# Nanobody substitutions against a DUF1801 domain-containing protein

The target was a DUF1801 domain-containing protein from Burkholderiales.

Target sequence: MPATYAAIKRAVIDVVDDFASKDDVVDNYKPSGGKLYDAKTKLITLYINDPVLAMMPIRFNKALRKVAGSGWKNVGSLDLMKKKTIGDLIKLACSAAKVTVSAGEPT

Starting nanobody, numbered sequentially along the chain: QVQLQESGGGLVQPGGSLRLSCAASGTDIRRRVMGWYRQAPGKERELVASITKSGLIYYAESVEGRFTISRDNVKNTLYLQMNSLKPEDTAMYYCRDFNRGSWGQGTQVTVSS

Backbone model:
Amino acid sequence: MPATYAAIKRAVIDVVDDFASKDDVVDNYKPSGGKLYDAKTKLITLYINDPVLAMMPIRFNKALRKVAGSGWKNVGSLDLMKKKTIGDLIKLACSAAKVTVSAGEPT
Amino acid sequence: QVQLQESGGGLVQPGGSLRLSCAASGTDIRRRVMGWYRQAPGKERELVASITKSGLIYYAESVEGRFTISRDNVKNTLYLQMNSLKPEDTAMYYCRDFNRGSWGQGTQVTVSS
Repeated sequence: MPATYAAIKRAVIDVVDDFASKDDVVDNYKPSGGKLYDAKTKLITLYINDPVLAMMPIRFNKALRKVAGSGWKNVGSLDLMKKKTIGDLIKLACSAAKVTVSAGEPT
Repeated sequence: QVQLQESGGGLVQPGGSLRLSCAASGTDIRRRVMGWYRQAPGKERELVASITKSGLIYYAESVEGRFTISRDNVKNTLYLQMNSLKPEDTAMYYCRDFNRGSWGQGTQVTVSS
């Protein structure tokens, strides 16, 4: 069953929330009012720095493989460490899952 | 300011056990990615174990099944239970707050007959 942008986005946001030193990233990542976080949020403002990104592949790959299935291509720490925003991580995950991102799907 | 103080190291025979502690201040360890590194003489620091906010745990292959990372919210303390110790576990052990980039001073573990 092919993965969707929405499932990938949610899995990425769950991983970001687990690694951030800010609480409630999941609950505050929304397109509607009261938003603190969106695709343009910089990872460094969540205290997700290079050492944290270097640790992320195990959790990232495990979470994304669960929603993307057998077509998932594992990403490495070097790929993750090049990313600056939540959207960058979503875009990376979509690419690794071979999911095309539509114009109305923020990354 | 984040401060991390390791303790519990020492000299132990092969097959023995030690529990390392990392007392933290200036940070709430439940809201951080925390971990243990070790550095043997002449080697680079290597990640031994880590724990995320949700409790997801990583172990290096060389220690899996023998070491257990945990934390105590009340004491704001990170632990590393080390069982079935081997001479190759001899190293300086460091606690790290990954989000803040902070390190402790280290505690020496020596496994020798």

Every structure and binding outcome here was computed, and none was measured.

## Design 1

R31→Y/S54→K/N99→W changed all three nanobody CDRs. R31 had formed a salt bridge with target D23, S54 had hydrogen-bonded to target D18, and N99 had bonded to the target backbone at F19 and Y47. The predicted effect was negative, and the complex could not be modelled reliably. Losing several polar anchors probably mattered, though no single substitution could be blamed.

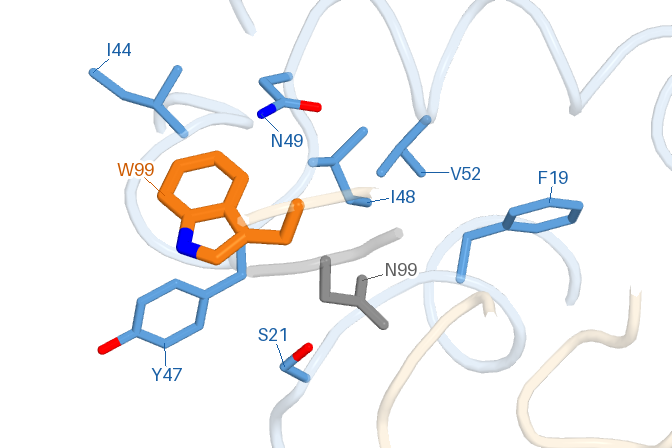
N99→W near target F19, S21, Y47 and N49, with the old side chain gray, the new one orange and target residues blue. These views use one predicted model apiece and draw its polar contacts as dashes; the text counts only contacts that most of the models share.

## Design 2

L56→R replaced a CDR2 leucine that lay against target R59. The predicted effect was neutral, so the starting design remained the current lead. The arginine kept that contact but brought two positive charges together, while nanobody K53 gained a backbone hydrogen bond with target D18. Small gains and losses may have cancelled.

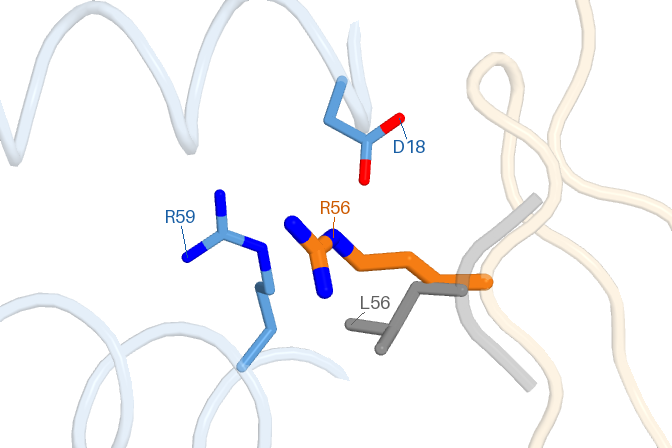
L56→R with target D18 and R59.

## Design 3

F98→W enlarged a CDR3 residue that rested on target P51 and M55 and hydrogen-bonded through its backbone to target N49. This had a negative predicted effect. No dependable binding mode emerged, perhaps because the indole was too large for the space beside that helix.

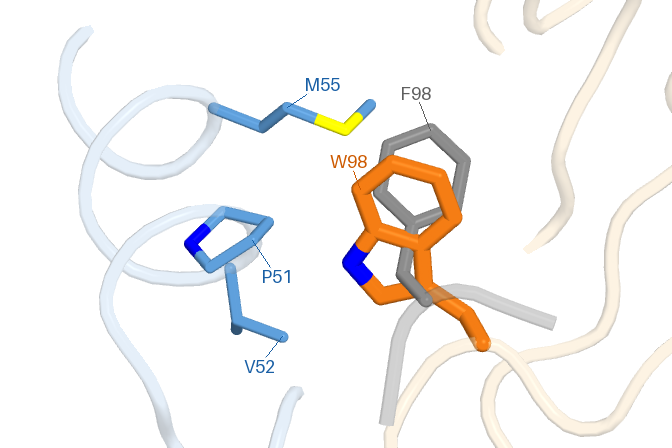
F98→W beside target P51, V52 and M55.

## Design 4

T52→Y/S54→Y replaced two small CDR2 residues that both hydrogen-bonded to target D18, with T52 also touching target F19. The predicted effect was strongly negative, and the nanobody's placement became uncertain. Tyrosine has a hydroxyl too, but carries it much farther from the backbone, probably too far to preserve this close grip on the aspartate.

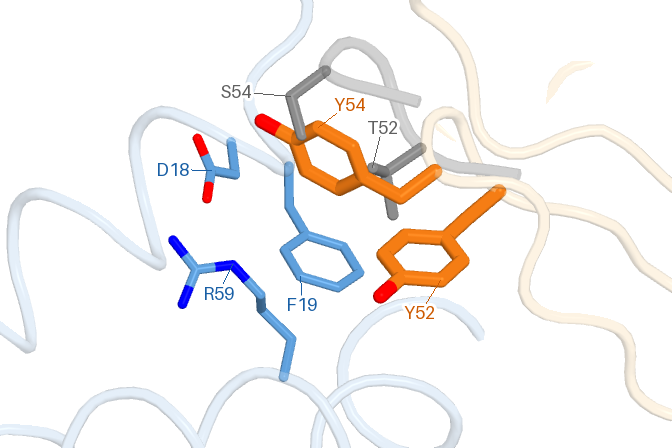
T52→Y/S54→Y around target D18, F19 and R59.

## Design 5

S50→M/F98→W paired the tryptophan with a longer side chain at position 50. S50 had only grazed target M55, while F98 lay against both it and target P51. The pair was negative in predicted effect and gave no trustworthy model of the complex. Methionine evidently did not rescue the tryptophan, though its own contribution stayed unknown.

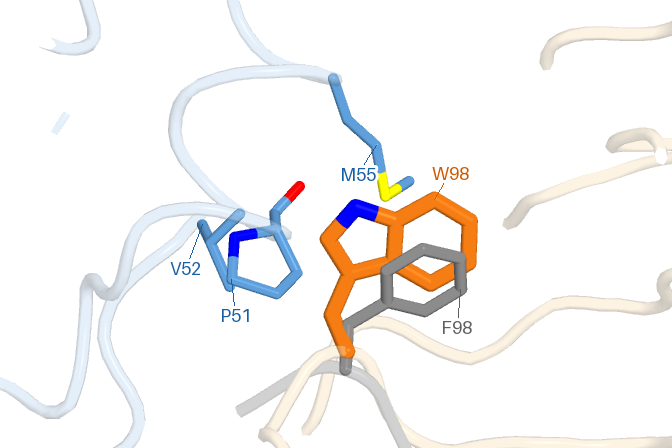
F98→W, laid onto the earlier design's pose, with target P51, V52 and M55.

## Design 6

L56→A/Y58→F/R100→L altered three contacts: L56 with target R59, Y58 with target I58, and R100 with target Y47, the last including a hydrogen bond. The predicted effect was positive, and this became the current lead.

A56 only brushed target D18 and R59, F58 stayed on target I58, and L100 leaned on target Y47 without the bond. Nonpolar side chains plausibly suited the isoleucine and the tyrosine ring, but the credit belonged to the set.

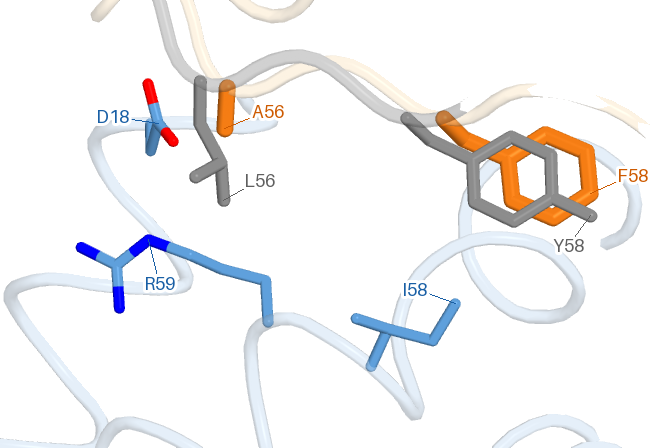
L56→A/Y58→F near target D18, I58 and R59.

## Design 7

S54→T/N99→S/L100→T involved the serine bonded to target D18, the asparagine bonded to the target's F19 and Y47 backbone, and the leucine on target Y47. Together they had a strongly negative predicted effect, leaving no credible docking arrangement. Serine may have been too short to bridge the backbone groups that N99 reached, although the threonines could also have contributed.

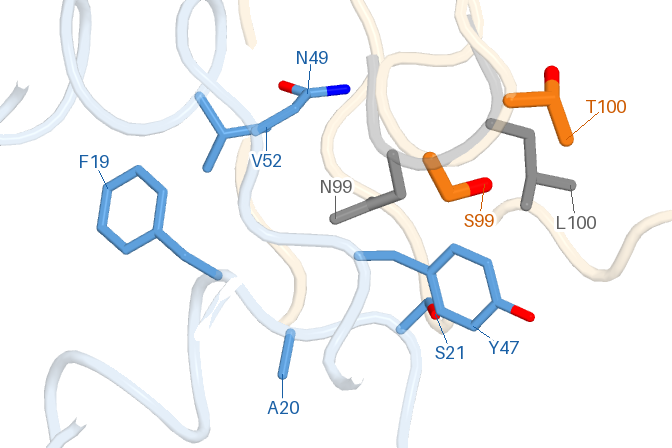
N99→S/L100→T, laid onto the earlier design's pose, with target F19, S21, Y47 and N49.

## Design 8

V33→H changed a CDR1 valine nestled against target F19 and M55. The predicted effect was strongly negative. With the complex poorly defined, the cause could only be inferred: a larger, polar ring probably fitted badly against these two hydrophobic side chains.

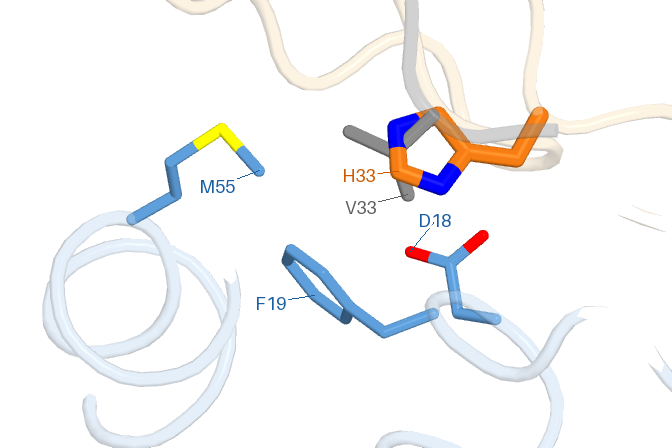
V33→H next to target D18, F19 and M55.

## Design 9

V33→T/T52→V/L100→F modified the valine on target F19 and M55, the threonine hydrogen-bonded to target D18, and the leucine on target Y47. In prediction, their effect was negative.

T33 touched target M55 but no longer F19, V52 stayed against target D18 and F19 without a hydrogen bond, and F100 remained on target Y47. Nanobody K53 gained a salt bridge to target D17, while S54 lost its backbone bond to target D18. The first two substitutions nearly preserved shape, suggesting that polarity had been put in the wrong place.

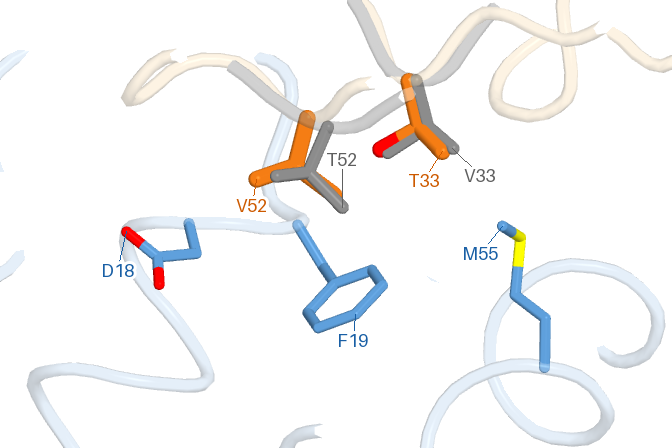
V33→T/T52→V with target D18, F19 and M55.

## Design 10

A56→F put a ring where alanine had made only glancing contact with target D18 and R59. The predicted effect was positive, and the design took over as the current lead. F56 lay across target I58, R59 and K62. Arginine and lysine have long aliphatic stems, and the ring probably covered these along with the isoleucine, without adding a repulsive charge.

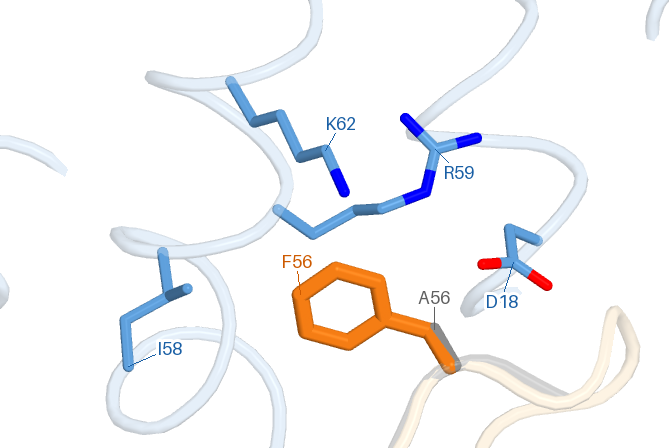
A56→F with target D18, I58, R59 and K62.

## Design 11

K53→Y replaced a CDR2 lysine that hydrogen-bonded to the target backbone at D17, A20 and K22. Its predicted effect was negative. Y53 touched target D18 and K22 and made a backbone bond with D18. Nanobody R31 gained contact and a backbone bond with target K22, and R32 a salt bridge with target D23. In this setting, those gains apparently did not repay the loss of the lysine's bonds.

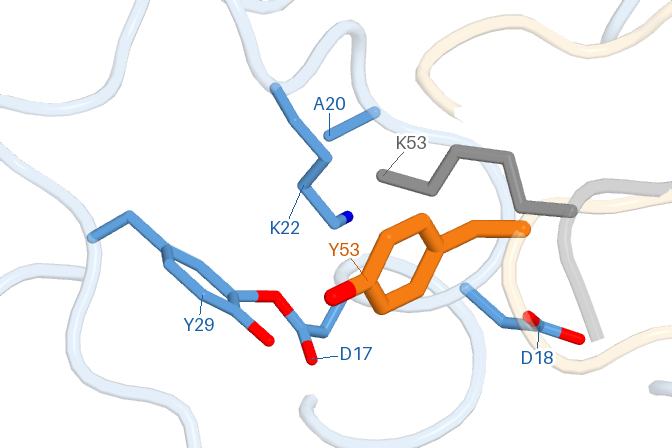
K53→Y among target D17, D18, A20 and K22.

## Design 12

R32→H/F98→I changed the arginine beside target S21 and the phenylalanine on target M55. A positive predicted effect made this the current lead. H32 kept the contact with target S21, while I98 retained the backbone bond to target N49 and touched target P51, V52 and M55. A compact, branched side chain seemed to fit that hydrophobic patch well, although histidine may have shared in the gain.

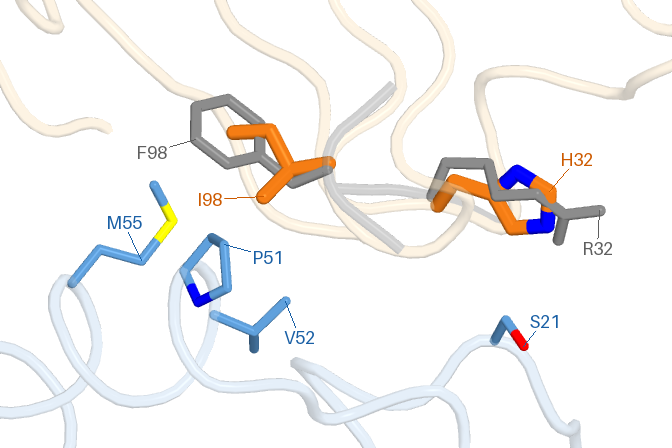
R32→H/F98→I with target S21, P51, V52 and M55.

## Design 13

I98→Y put an aromatic ring in place of the isoleucine on target P51, V52 and M55. The effect was predicted to be negative. Y98 kept the backbone bond to target N49 and the contacts with P51 and M55, but missed V52, while nanobody F56 picked up contact with target K62. As with tryptophan, a large, flat side chain appeared ill-suited here.

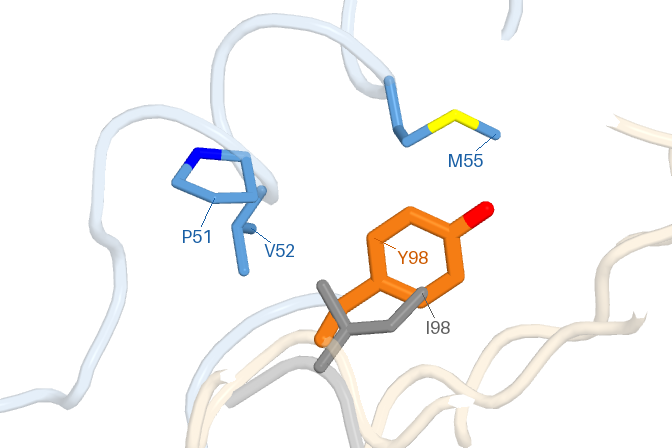
I98→Y beside target P51, V52 and M55.

## Design 14

S50→E/S54→T/L100→K changed the residues touching target M55, D18 and Y47, respectively. The predicted effect was strongly negative. All three kept their partners, and T54 preserved the hydrogen bonds to target D18, so the contacts did not explain the drop. One possibility was the cost of burying glutamate against methionine without a countercharge.

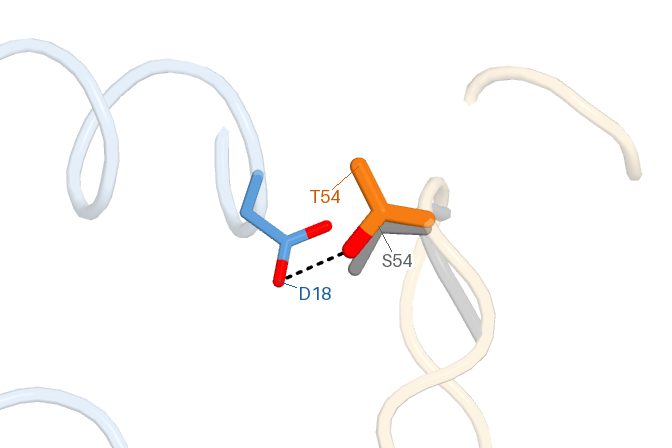
S54→T at target D18.

## Design 15

T52→R/R96→L replaced the threonine bonded to target D18 and an arginine that just reached target P51. This pair had a strongly negative predicted effect, and no binding mode could be assigned with confidence. Arginine might seem a natural partner for aspartate, but it was probably too long for the tight site by target D18 and F19. The role of L96 remained unresolved.

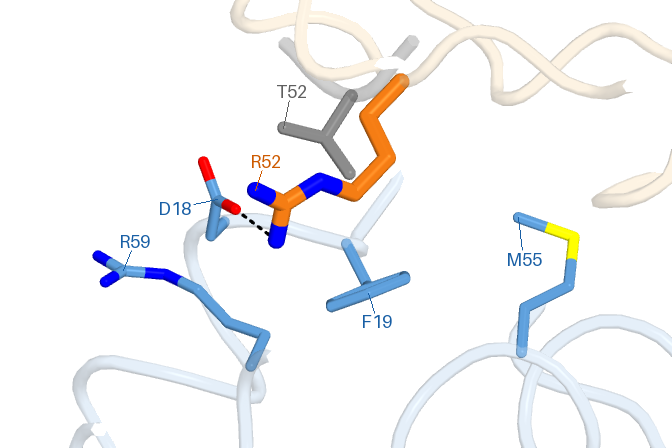
T52→R near target D18, F19, M55 and R59.

## Design 16

V33→L/F56→I lengthened the valine on target F19 and removed the ring on target I58 and R59. The predicted effect came out negative. L33 reached target F19, V52 and M55, but I56 touched only target R59, and nanobody I98 lost its backbone bond to target N49. Leucine may have nudged CDR3 aside, or isoleucine may have covered too little of the helix.

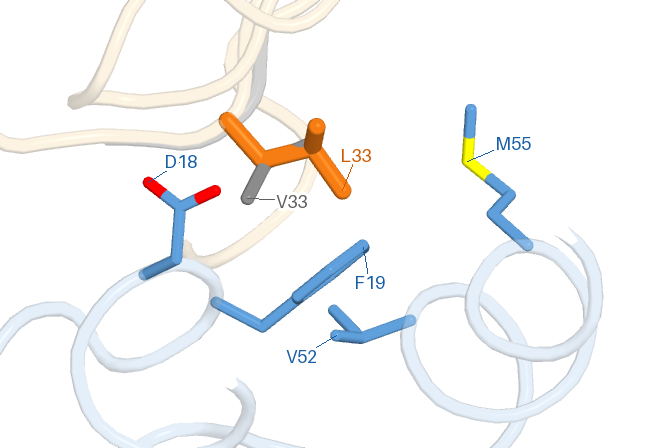
V33→L with target D18, F19, V52 and M55.

## Design 17

D28→I/K53→Y/I57→T combined two changes at positions lacking steady target contact with replacement of the lysine bonded to the target's D17, A20 and K22 backbone. The predicted effect was positive, and this became the current lead.

I28 and T57 still made no stable contact. Y53 rested on target K22 and formed a backbone bond with target D18. Nanobody R31 traded its salt bridge with target D23 for contact and a backbone bond with K22, and H32 hydrogen-bonded to target S21. Tyrosine had fared differently in design 11, so its value seemed to depend on the other substitutions, possibly H32.

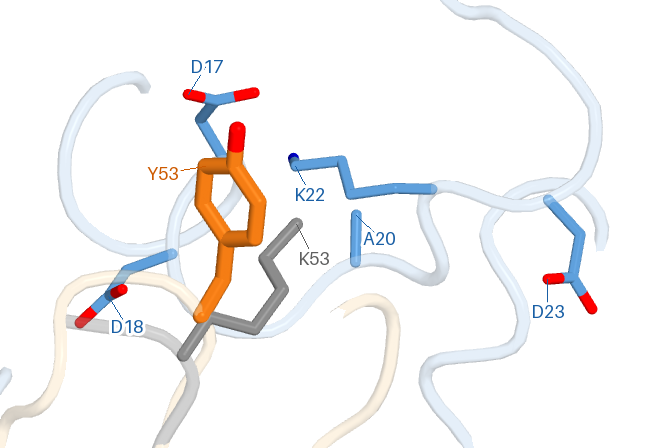
K53→Y with target D17, D18, A20, K22 and D23.

## Design 18

S50→Q/S54→L enlarged the serine touching target M55 and the serine bonded to target D18. The predicted effect was strongly negative. Q50 gained a hydrogen bond to the target's M55 backbone, but L54 could bond to D18 only through its own backbone, and nanobody N99 lost its backbone bond to target N49. Placing a hydrocarbon against the carboxylate may have been costly, as may crowding at position 50.

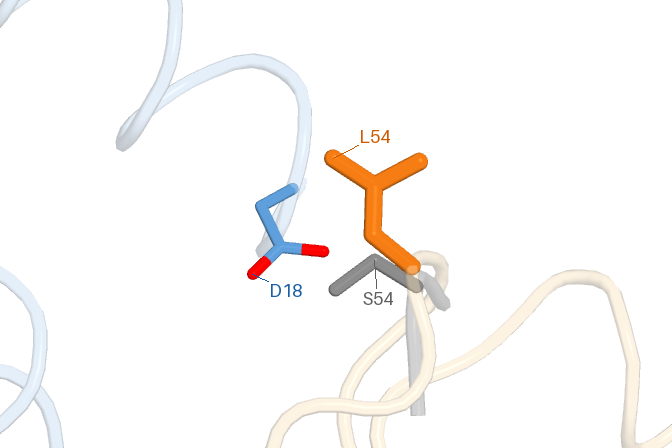
S54→L at target D18.

## Design 19

Y53→K restored lysine in place of the tyrosine lying on target K22. The reversal had a negative predicted effect. K53 recovered its bonds to the target backbone and added a salt bridge with target D23, but nanobody R31 lost its hold on target K22 and H32 its bond to target S21. This isolated a benefit of tyrosine in this background, probably through letting CDR1 settle against the target loop.

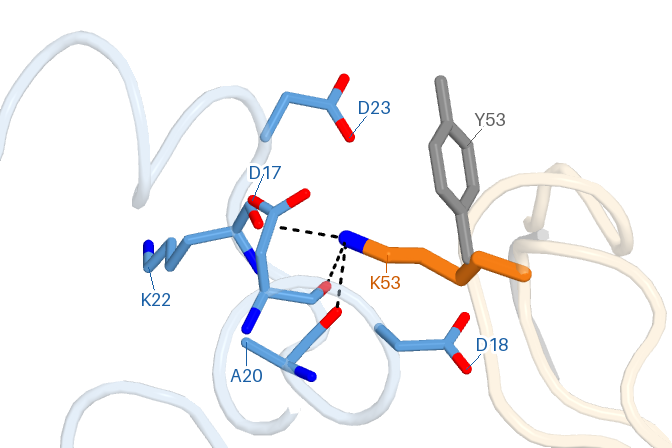
Y53→K with target D17, D18, A20, K22 and D23.

## The final design

Design 17 was the best overall, with a confidently modelled interface and a strongly positive predicted effect relative to the start. It carried D28→I/R32→H/K53→Y/L56→F/I57→T/Y58→F/F98→I/R100→L.

Final sequence: QVQLQESGGGLVQPGGSLRLSCAASGTIIRRHVMGWYRQAPGKERELVASITYSGFTFYAESVEGRFTISRDNVKNTLYLQMNSLKPEDTAMYYCRDINLGSWGQGTQVTVSS

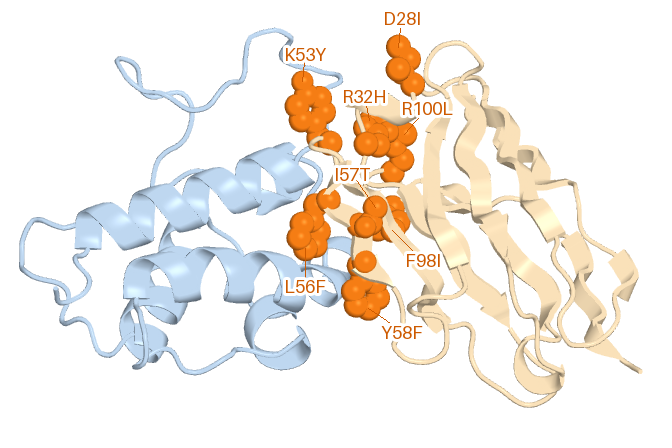
The final complex, with the target pale blue, the nanobody pale orange and side chains that differ from the start shown as orange spheres.

## What this target wants

The predictions favored a small polar core. Nanobody T52 and S54 held target D18 with short hydroxyl side chains, and N99 bridged the target backbone at F19 and Y47. Every design that altered these fared worse, though always with other substitutions present.

Around that core, they favored hydrophobic side chains of matched size: valine at 33 against target F19, isoleucine at 98 against target P51, V52 and M55, and phenylalanine at 56 over target I58 and R59. Nanobody F58 on target I58 and L100 on target Y47 fitted this pattern, but were never tested alone. Along the target's S21 to D23 loop, tyrosine was preferred at 53 in the final background, where nanobody R31 and H32 supplied hydrogen bonds.

The predictions argued against histidine at 33, tryptophan or tyrosine at 98 and, less directly, larger residues at 50, 52 and 54. New salt bridges did not guarantee better predicted binding, and the favored designs combined a close fit with an intact grip on target D18.